# A nanobody against a DUF6624 protein from Stenotrophomonas

The starting design was a 114-residue nanobody (VHH) that could not be placed reliably on its target, a DUF6624 domain-containing protein from Stenotrophomonas. All structures and binding effects described here were computed, not measured.

Target sequence, possibly one domain of the protein: MNEVLRVDAQNTQRLDAIMKSMGWPRISAVGRKAADAAALLALHADRNPQFQRRALELMQPLVEIKEVNPEQFAYLWDRTHVPQRFGTQGGCHGTSWVPDEVEDPAQVESRRAAMGMRPLSDYVAIASEMLCRARQ

Starting nanobody: QVQLVESGGGLVQVGGSLRLSCVVSGSVSIDSLMGWYRQAPGKRREMVADISFDGITDYAGSVKGRFTISRDNAKKTSYLQMNNVKPEDTGVYYCRLLGVSSYWGQGTQVTVSS

Here is the predicted structure of the unmutated complex.
């Protein structure tokens, strides 16, 4: 149990050092698997919100040039902003997954589509089944 | 099921102090973030402070130096110590638990009076 958390802390420190010296590890420089792993480390680094916000700042200009996975960027954005923009954050209210407040909700589906994400309505159905009903 | 319950809100005079508490029932993961947000009438909800499981803090510029967030992981509780309060601190204060899922409390009213 604690070994996974210990490894994640070490990898977060390594990523922080890379970010300070070289900026965000781009897909073209490290490959898609390594870039995706770096984004997942940032996404899961709730122990260090300043690190998450710095990672987001470095990733943002790389989205349009396809040097970061845009869905992972969208998740990290929503993790660090209220209201969220892409509808990725929320929780179970009974057997239904309910997103937290979304900025300008009339545009959420176009924002998700621009990032290659499935429609929010599809995600709500999946998350309700996987996260809320499986607990019954 | 995760529930968050705020307490400690109320009326406080300008320049005074108030301490808010948020108790989490249910599982809290070791990498969870606890936060305090506030919403004044007619305004958007804004971040006030957050604190990681390891105690790393961040603050909105408007409260830095006046408010202190802390957490007691054994009690699954976060605290917001509000000192030298100003009229612009008036609003509903919400606690948040952010991990795999995001959960909010129902809010507690803080009113700063002259």
């Amino acid at each position: 149990m604690n070994e996974v958390l210990r490894v994640d802390a070490q990898n977060t420190q390594r990523l922080d050092a890379i970010m300070k010296s070289m900026g965000w590890p781009r897909i073209s420089a490290v490959g898609r698997k390594a870039a995706d792993a770096a984004a997942l480390l940032a996404l899961h680094a709730d122990r260090n919100p300043q690190f998450q916000r710095r990672a987001l700042e470095l990733m943002q200009p790389l989205v349009e040039i396809k040097e970061v996975n845009p869905e992972q960027f969208a998740y990290l954005w929503d993790r660090t902003h209220v209201p969220q923009r892409f509808g990725t954050q929320g929780g179970c209210h009974g057997t239904s997954w309910v997103p937290d407040e979304v900025e300008d909700p009339a545009q959420v589906e176009s924002r998700r589509a621009a990032m290659g994400m499935r429609p929010l309505s599809d995600y709500v159905a999946i998350a309700s089944e996987m996260l809320c009903r499986a607990r019954q | 099921q995760v529930q968050l319950v705020e307490s400690g809100g109320g009326l406080v005079q300008v320049g005074g102090s108030l301490r808010l508490s948020c108790v989490v029932s249910g599982s809290v993961s070791i990498d969870s973030l606890m936060g305090w947000y506030r919403q004044a009438p007619g305004k958007r909800r804004e971040m006030v402070a957050d604190i990681s499981f390891d105690g790393i803090t961040d603050y909105a510029g408007s409260v830095k130096g006046r408010f202190t967030i802390s957490r007691d992981n054994a009690k699954k509780t976060s605290y917001l110590q509000m000192n030298n309060v100003k009229p612009e601190d008036t609003g509903v204060y919400y606690c948040r638990l952010l991990g795999v899922s995001s959960y909010w409390g129902q809010g507690t009213q803080v009113t700063v009076s002259s």

Residues are numbered sequentially along each chain rather than by an antibody scheme. Each round altered the working design, meaning the best nanobody so far, and was judged against it.

## p.Leu98Trp

The swap p.Leu98Trp, in the binder's CDR3 loop, ranked worse than the start. It exchanged a branched aliphatic side chain for a bulky indole. Neither version had a dependable position on the target, so no contact could explain the result, and Leu98 stayed.

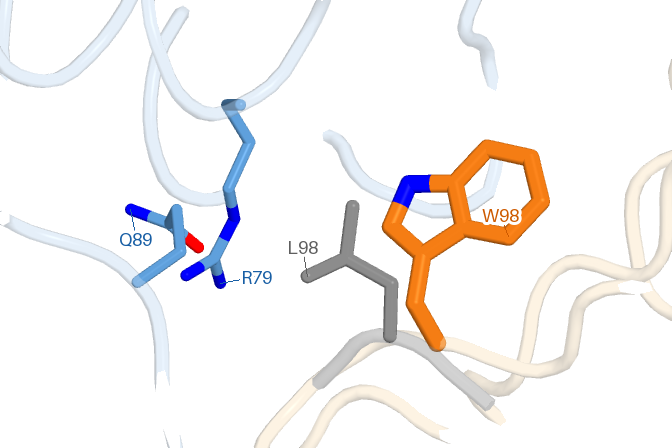
Close-up of p.Leu98Trp, with the old side chain in gray, the new one in orange, and target Arg79 and Gln89 in blue. The close-ups each come from a single predicted structure, whose polar contacts are dashed; a bond that most other predictions lack is treated as absent in the text.

## p.Ser101Asp

The predicted effect of p.Ser101Asp, also in CDR3, was negative. A small neutral hydroxyl gave way to a carboxylate, which is generally costly to bury, but the placement was too uncertain to tell whether that mattered. Serine was retained.

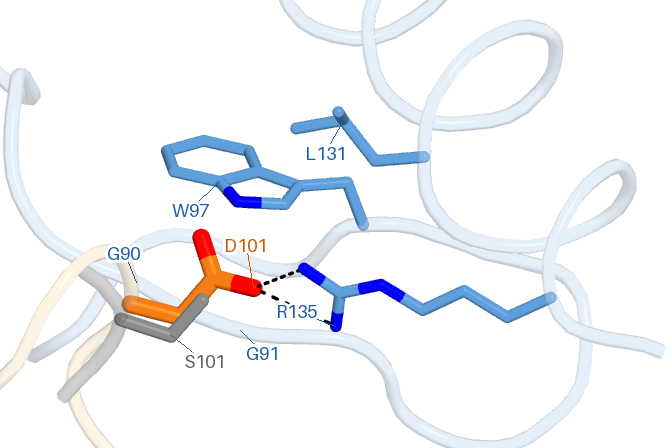
The p.Ser101Asp swap with target Gly90, Gly91, Trp97, Leu131 and Arg135.

## p.Arg96Trp

With p.Arg96Trp, at the base of CDR3, the design ranked worse. The swap traded a flexible, positively charged side chain for a rigid aromatic one. The complex remained ill defined, leaving the cause open, and Arg96 was kept.

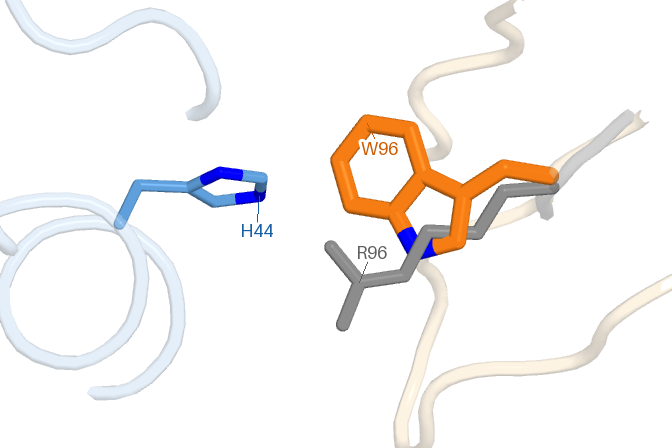
The p.Arg96Trp swap with target His44, the old binder laid onto the new pose.

## p.Ser32His

In CDR1, p.Ser32His had a negative predicted effect. Histidine offered a larger polar group able to donate or accept hydrogen bonds, yet no trustworthy contacts emerged for it. The swap was dropped.

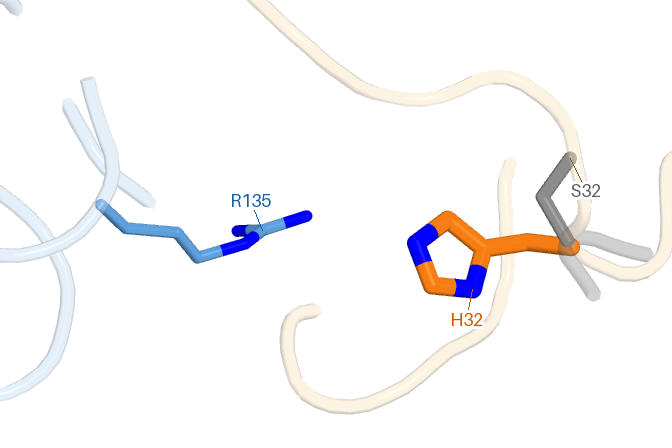
The p.Ser32His swap with target Arg135, the old binder superimposed on the new pose.

## p.Tyr103Phe

The CDR3 swap p.Tyr103Phe ranked worse. It preserved the aromatic ring and removed only the hydroxyl. That suggested some value in the hydroxyl, although the unsettled models could not identify a partner for it. Tyrosine stayed.

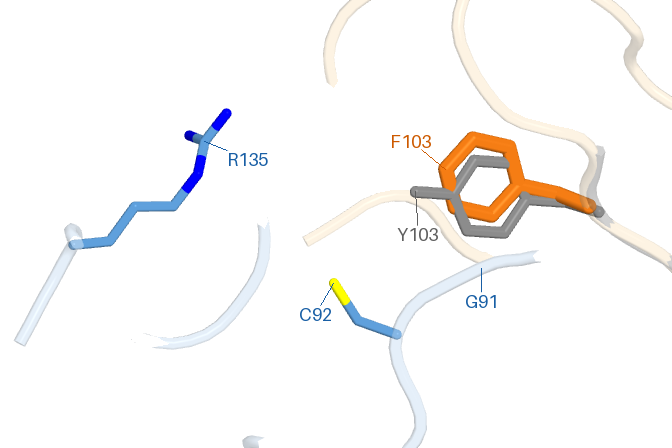
The p.Tyr103Phe swap with target Gly91, Cys92 and Arg135.

## p.Ser101Thr

For p.Ser101Thr, the predicted effect was negative. Threonine kept the hydroxyl at this CDR3 position and added a methyl branch beside the backbone. The nanobody still lacked a credible docking arrangement that might explain the loss, and the swap was discarded.

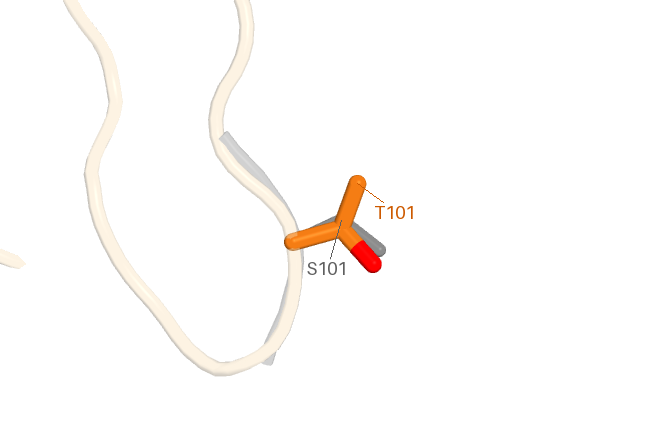
The p.Ser101Thr swap, with the old binder laid onto the new pose and no target residue near enough to draw.

## p.Asp50Glu/p.Tyr103Phe

Together, p.Asp50Glu/p.Tyr103Phe ranked worse. The pair lengthened an acidic CDR2 side chain and again removed the CDR3 hydroxyl. No reliable contacts were available, and because p.Tyr103Phe had already ranked worse alone, the glutamate's share was unknown. The start remained the working design.

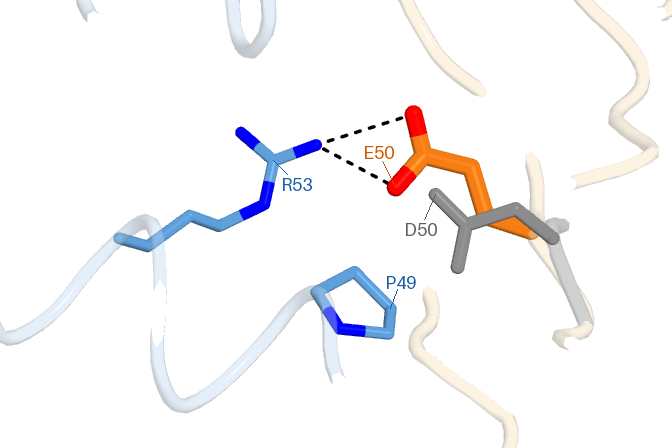
The p.Asp50Glu swap with target Pro49 and Arg53.

## p.Asp58Thr

The CDR2 swap p.Asp58Thr ranked better. The nanobody now took up a defined position, with its Thr58 just grazing target Pro49, Gln50 and Arg53 on a helix.

Such light contact did not readily explain the gain. A neutral side chain may have been easier to accommodate than a carboxylate at this rim, although target Arg53 might have been expected to welcome an acid. Thr58 was carried forward.

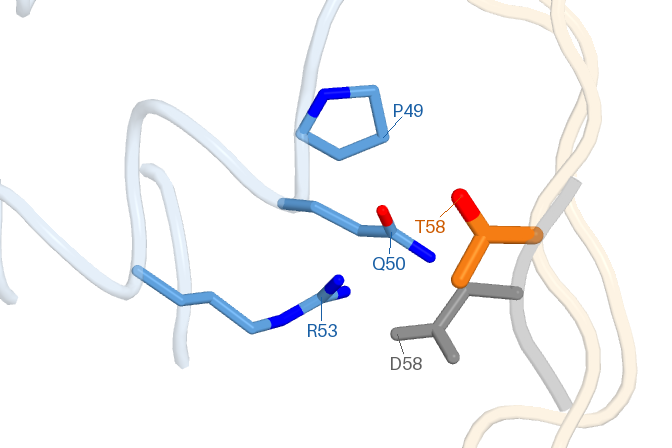
The p.Asp58Thr swap with target Pro49, Gln50 and Arg53.

## p.Asp31Tyr/p.Leu98Arg

With p.Asp31Tyr/p.Leu98Arg, the modelled interface improved. In CDR1, Asp31 had only brushed target Leu5, whereas Tyr31 rested against target Met1 and Leu5, nonpolar partners suited to an aromatic ring.

In CDR3, Leu98 had lain against target Arg79. Arg98 kept that contact, formed a salt bridge with target Asp46, and hydrogen-bonded to target Gln52 and the Arg79 backbone. It also brought its positive charge close to that of Arg79, a possible cost. These polar partners could explain why the site accepted arginine when tryptophan had fared poorly, but neither swap could be credited alone. Both entered the working design.

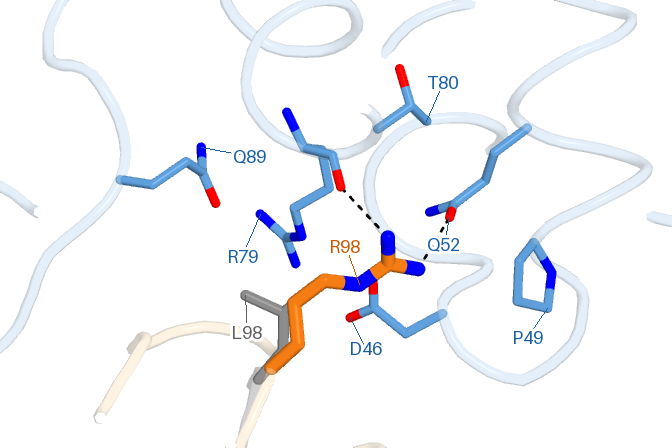
The p.Leu98Arg swap with target Asp46, Pro49, Gln52, Arg79, Thr80 and Gln89.

## p.Ser101Leu

The design carrying p.Ser101Leu ranked far better. Binder Ser101 had made only glancing contact with target Gly90 and Gly91. Leucine nestled against target Gly91, Cys92 and Leu131, and the neighbouring binder Ser102 gained a backbone-to-backbone hydrogen bond with Gly91.

Leucine probably covered a nonpolar patch between a target strand and helix, steadying CDR3 along the strand. That reading fitted the poorer results of aspartate and threonine, both more polar, though they were tried before the nanobody had a defined position. Leu101 was adopted.

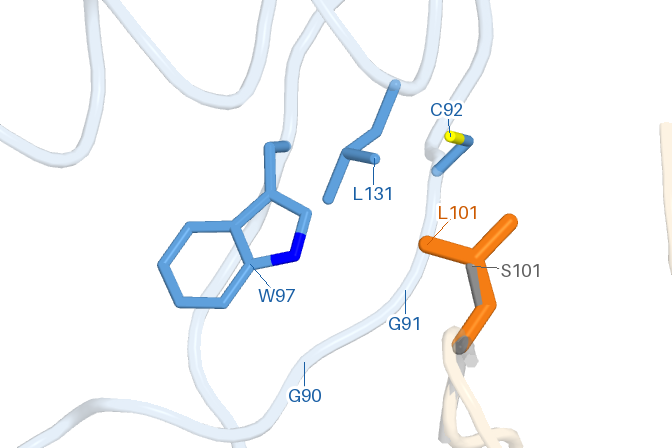
The p.Ser101Leu swap with target Gly90, Gly91, Cys92, Trp97 and Leu131.

## p.Asp50Asn

The predicted effect of p.Asp50Asn, in CDR2, was strongly negative. Asp50 had skimmed target Pro49, and Asn50 had no persistent target contact. Binder Tyr31 lost its packing against target Leu5, and binder Arg98 its hydrogen bond to target Gln52. Meanwhile, binder Thr58 and Val100 settled against target Pro49 and Leu131, respectively.

The direct contact seemed too slight to account for so large a loss. The aspartate may instead have helped organize the binder's own loops. It was retained.

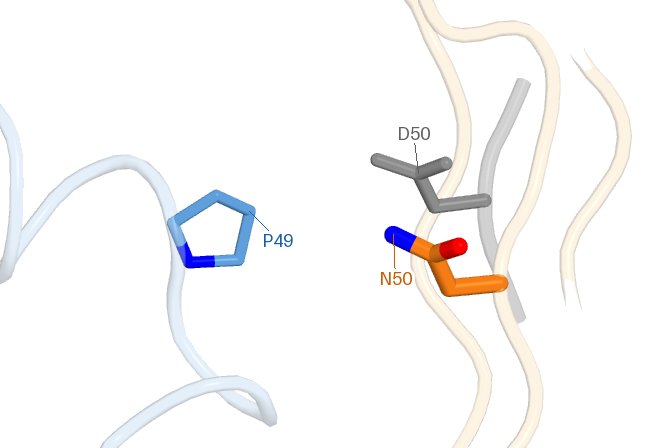
The p.Asp50Asn swap with target Pro49.

## p.Gly99Arg

After p.Gly99Arg, in CDR3, the modelled interface deteriorated sharply. The backbone hydrogen bond from this position to target Arg79 survived. As in the preceding round, binder Arg98 lost its bond to target Gln52, while binder Thr58 and Val100 gained packing against target Pro49 and Leu131.

The new side chain found no partner of its own. It plausibly added unwelcome positive charge near binder Arg98 and target Arg79, or strained a loop shape that glycine allowed. Gly99 stayed.

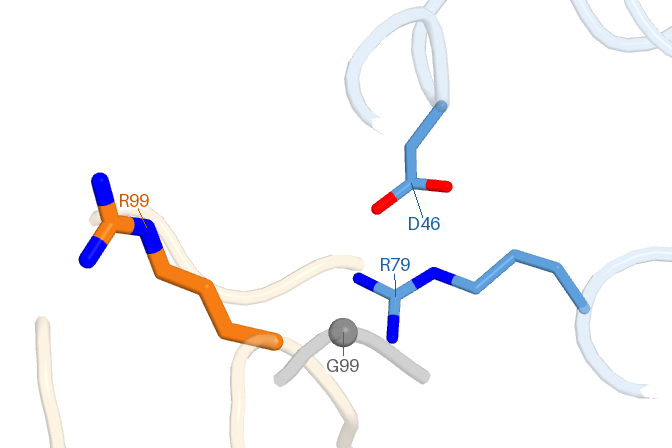
The p.Gly99Arg swap with target Asp46 and Arg79.

## p.Tyr31Thr/p.Tyr103Lys

The double swap p.Tyr31Thr/p.Tyr103Lys ranked worse. In CDR1, Thr31 gave up the tyrosine's packing against target Met1 and Leu5 and only brushed target Asp46 and Arg47. In CDR3, Tyr103 had lain on target Gly91 and Cys92 and hydrogen-bonded to the Cys92 backbone, whereas Lys103 scarcely reached Cys92. Binder Ser102 lost its backbone bond to target Gly91, although binder Arg44 gained contact with target Pro83.

Losing either ring could have caused the decline, and both tyrosines were kept.

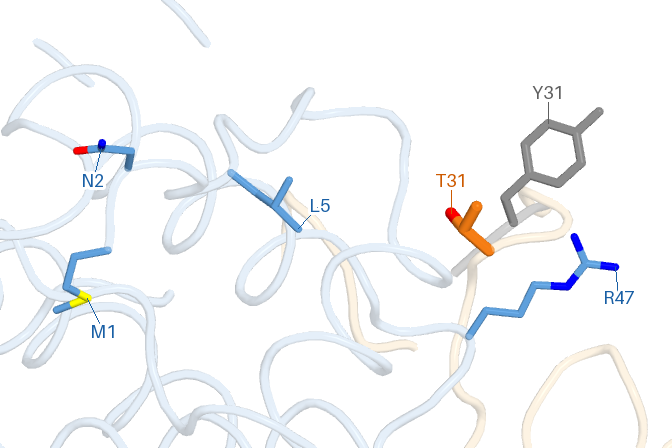
The p.Tyr31Thr swap with target Met1, Asn2, Leu5 and Arg47.

## p.Leu33Ile

The CDR1 swap p.Leu33Ile left the ranking essentially unchanged. Leu33 had leaned on target Pro49. Its isomer instead met target Asp46 and Arg47, while binder Thr58 closed in on Pro49. Binder Arg98 lost its hydrogen bonds to target Gln52 and the Arg79 backbone, but also escaped the nearby charge of Arg79.

These changes may have cancelled out. The result also cautioned against blaming the earlier large losses on the Gln52 bond alone. The working design kept Leu33.

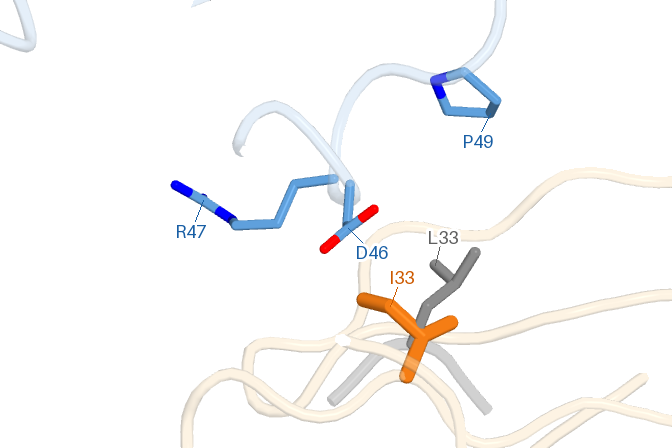
The p.Leu33Ile swap with target Asp46, Arg47 and Pro49.

## p.Tyr103Glu

The swap p.Tyr103Glu ranked far worse. Glutamate still hydrogen-bonded to the backbone of target Cys92, but the ring's packing against target Gly91 and Cys92 was gone. A new contact between binder Trp104 and target Asp100 did not compensate. A hydrogen bond alone apparently could not replace a flat aromatic surface on this strand, and Tyr103 remained.

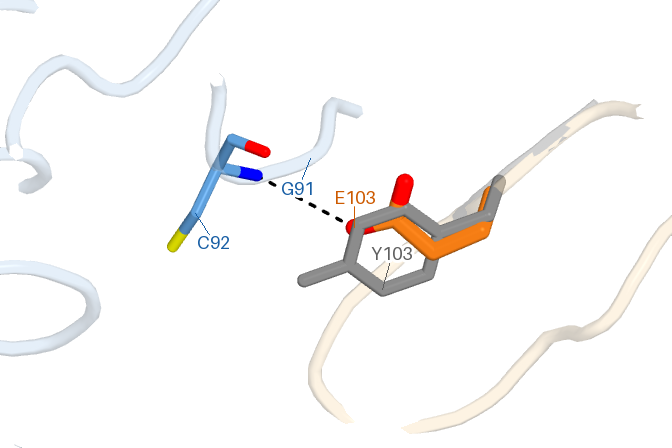
The p.Tyr103Glu swap with target Gly91 and Cys92.

## p.Tyr103Arg

With p.Tyr103Arg, the modelled interface deteriorated greatly. Arginine lost both the tyrosine's packing and its hydrogen bond, and placed a positive charge near target Arg135. Binder Ser102 lost its backbone bond to target Gly91, while binder Trp104 again gained packing against target Asp100.

Repulsion may have contributed, but since both charges fared poorly here, the missing ring was the likelier common cause. The earlier phenylalanine result hinted that the hydroxyl mattered too. The swap was rejected.

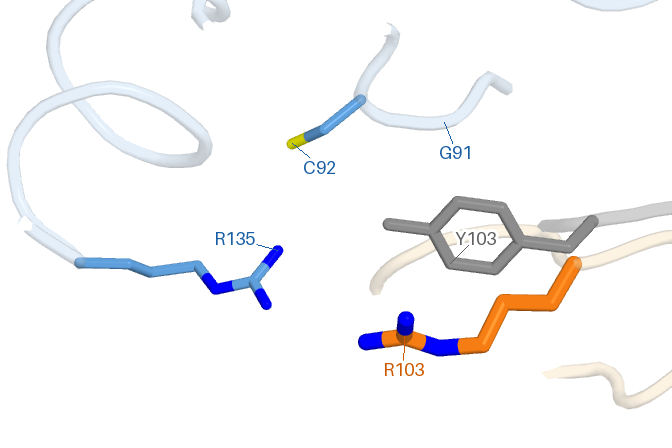
The p.Tyr103Arg swap with target Gly91, Cys92 and Arg135.

## The resulting design

The best design was p.Asp31Tyr/p.Asp58Thr/p.Leu98Arg/p.Ser101Leu. It ranked far better than the start, and its interface was predicted with confidence.

Final sequence: QVQLVESGGGLVQVGGSLRLSCVVSGSVSIYSLMGWYRQAPGKRREMVADISFDGITTYAGSVKGRFTISRDNAKKTSYLQMNNVKPEDTGVYYCRLRGVLSYWGQGTQVTVSS

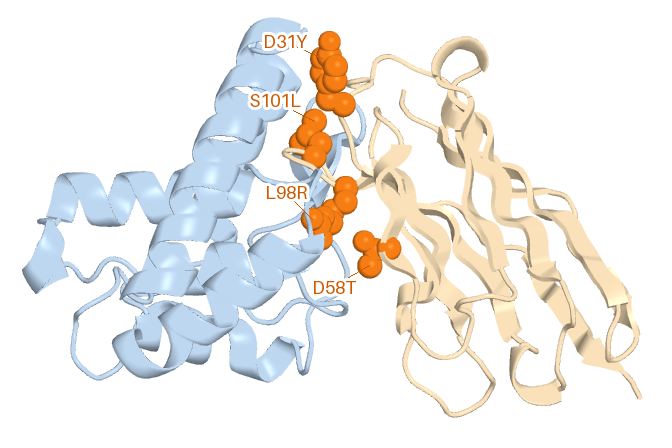
The whole final complex, with the target in pale blue, the binder in pale orange, and side chains that differ from the start as orange spheres.

## What the target wanted from a binder

The predictions favored a CDR3 lying along the target strand from Gly90 to Cys92. Binder Ser102 paired with that backbone, flanked by an aliphatic Leu101, the clearest gain from a single swap, and by Tyr103, which supplied both a ring and a hydrogen bond. They also favored, as a pair, binder Arg98 reaching target Asp46 and an aromatic Tyr31 over target Met1 and Leu5. At the rim, threonine was preferred to aspartate at binder position 58.

Unchanged residues completed the modelled interface, though most were never varied. Binder Arg44, Asp54 and Arg96 formed salt bridges with target Glu103, Arg47 and Asp100, respectively. Binder Phe53 covered target Leu5, and framework Tyr37 and Trp104 met target Val82. Binder position 33 accepted either leucine or isoleucine.

The predictions argued most strongly against putting a charged residue in place of binder Tyr103, replacing Gly99 with arginine, or neutralizing Asp50 to asparagine, even though Asp50 made little contact with the target.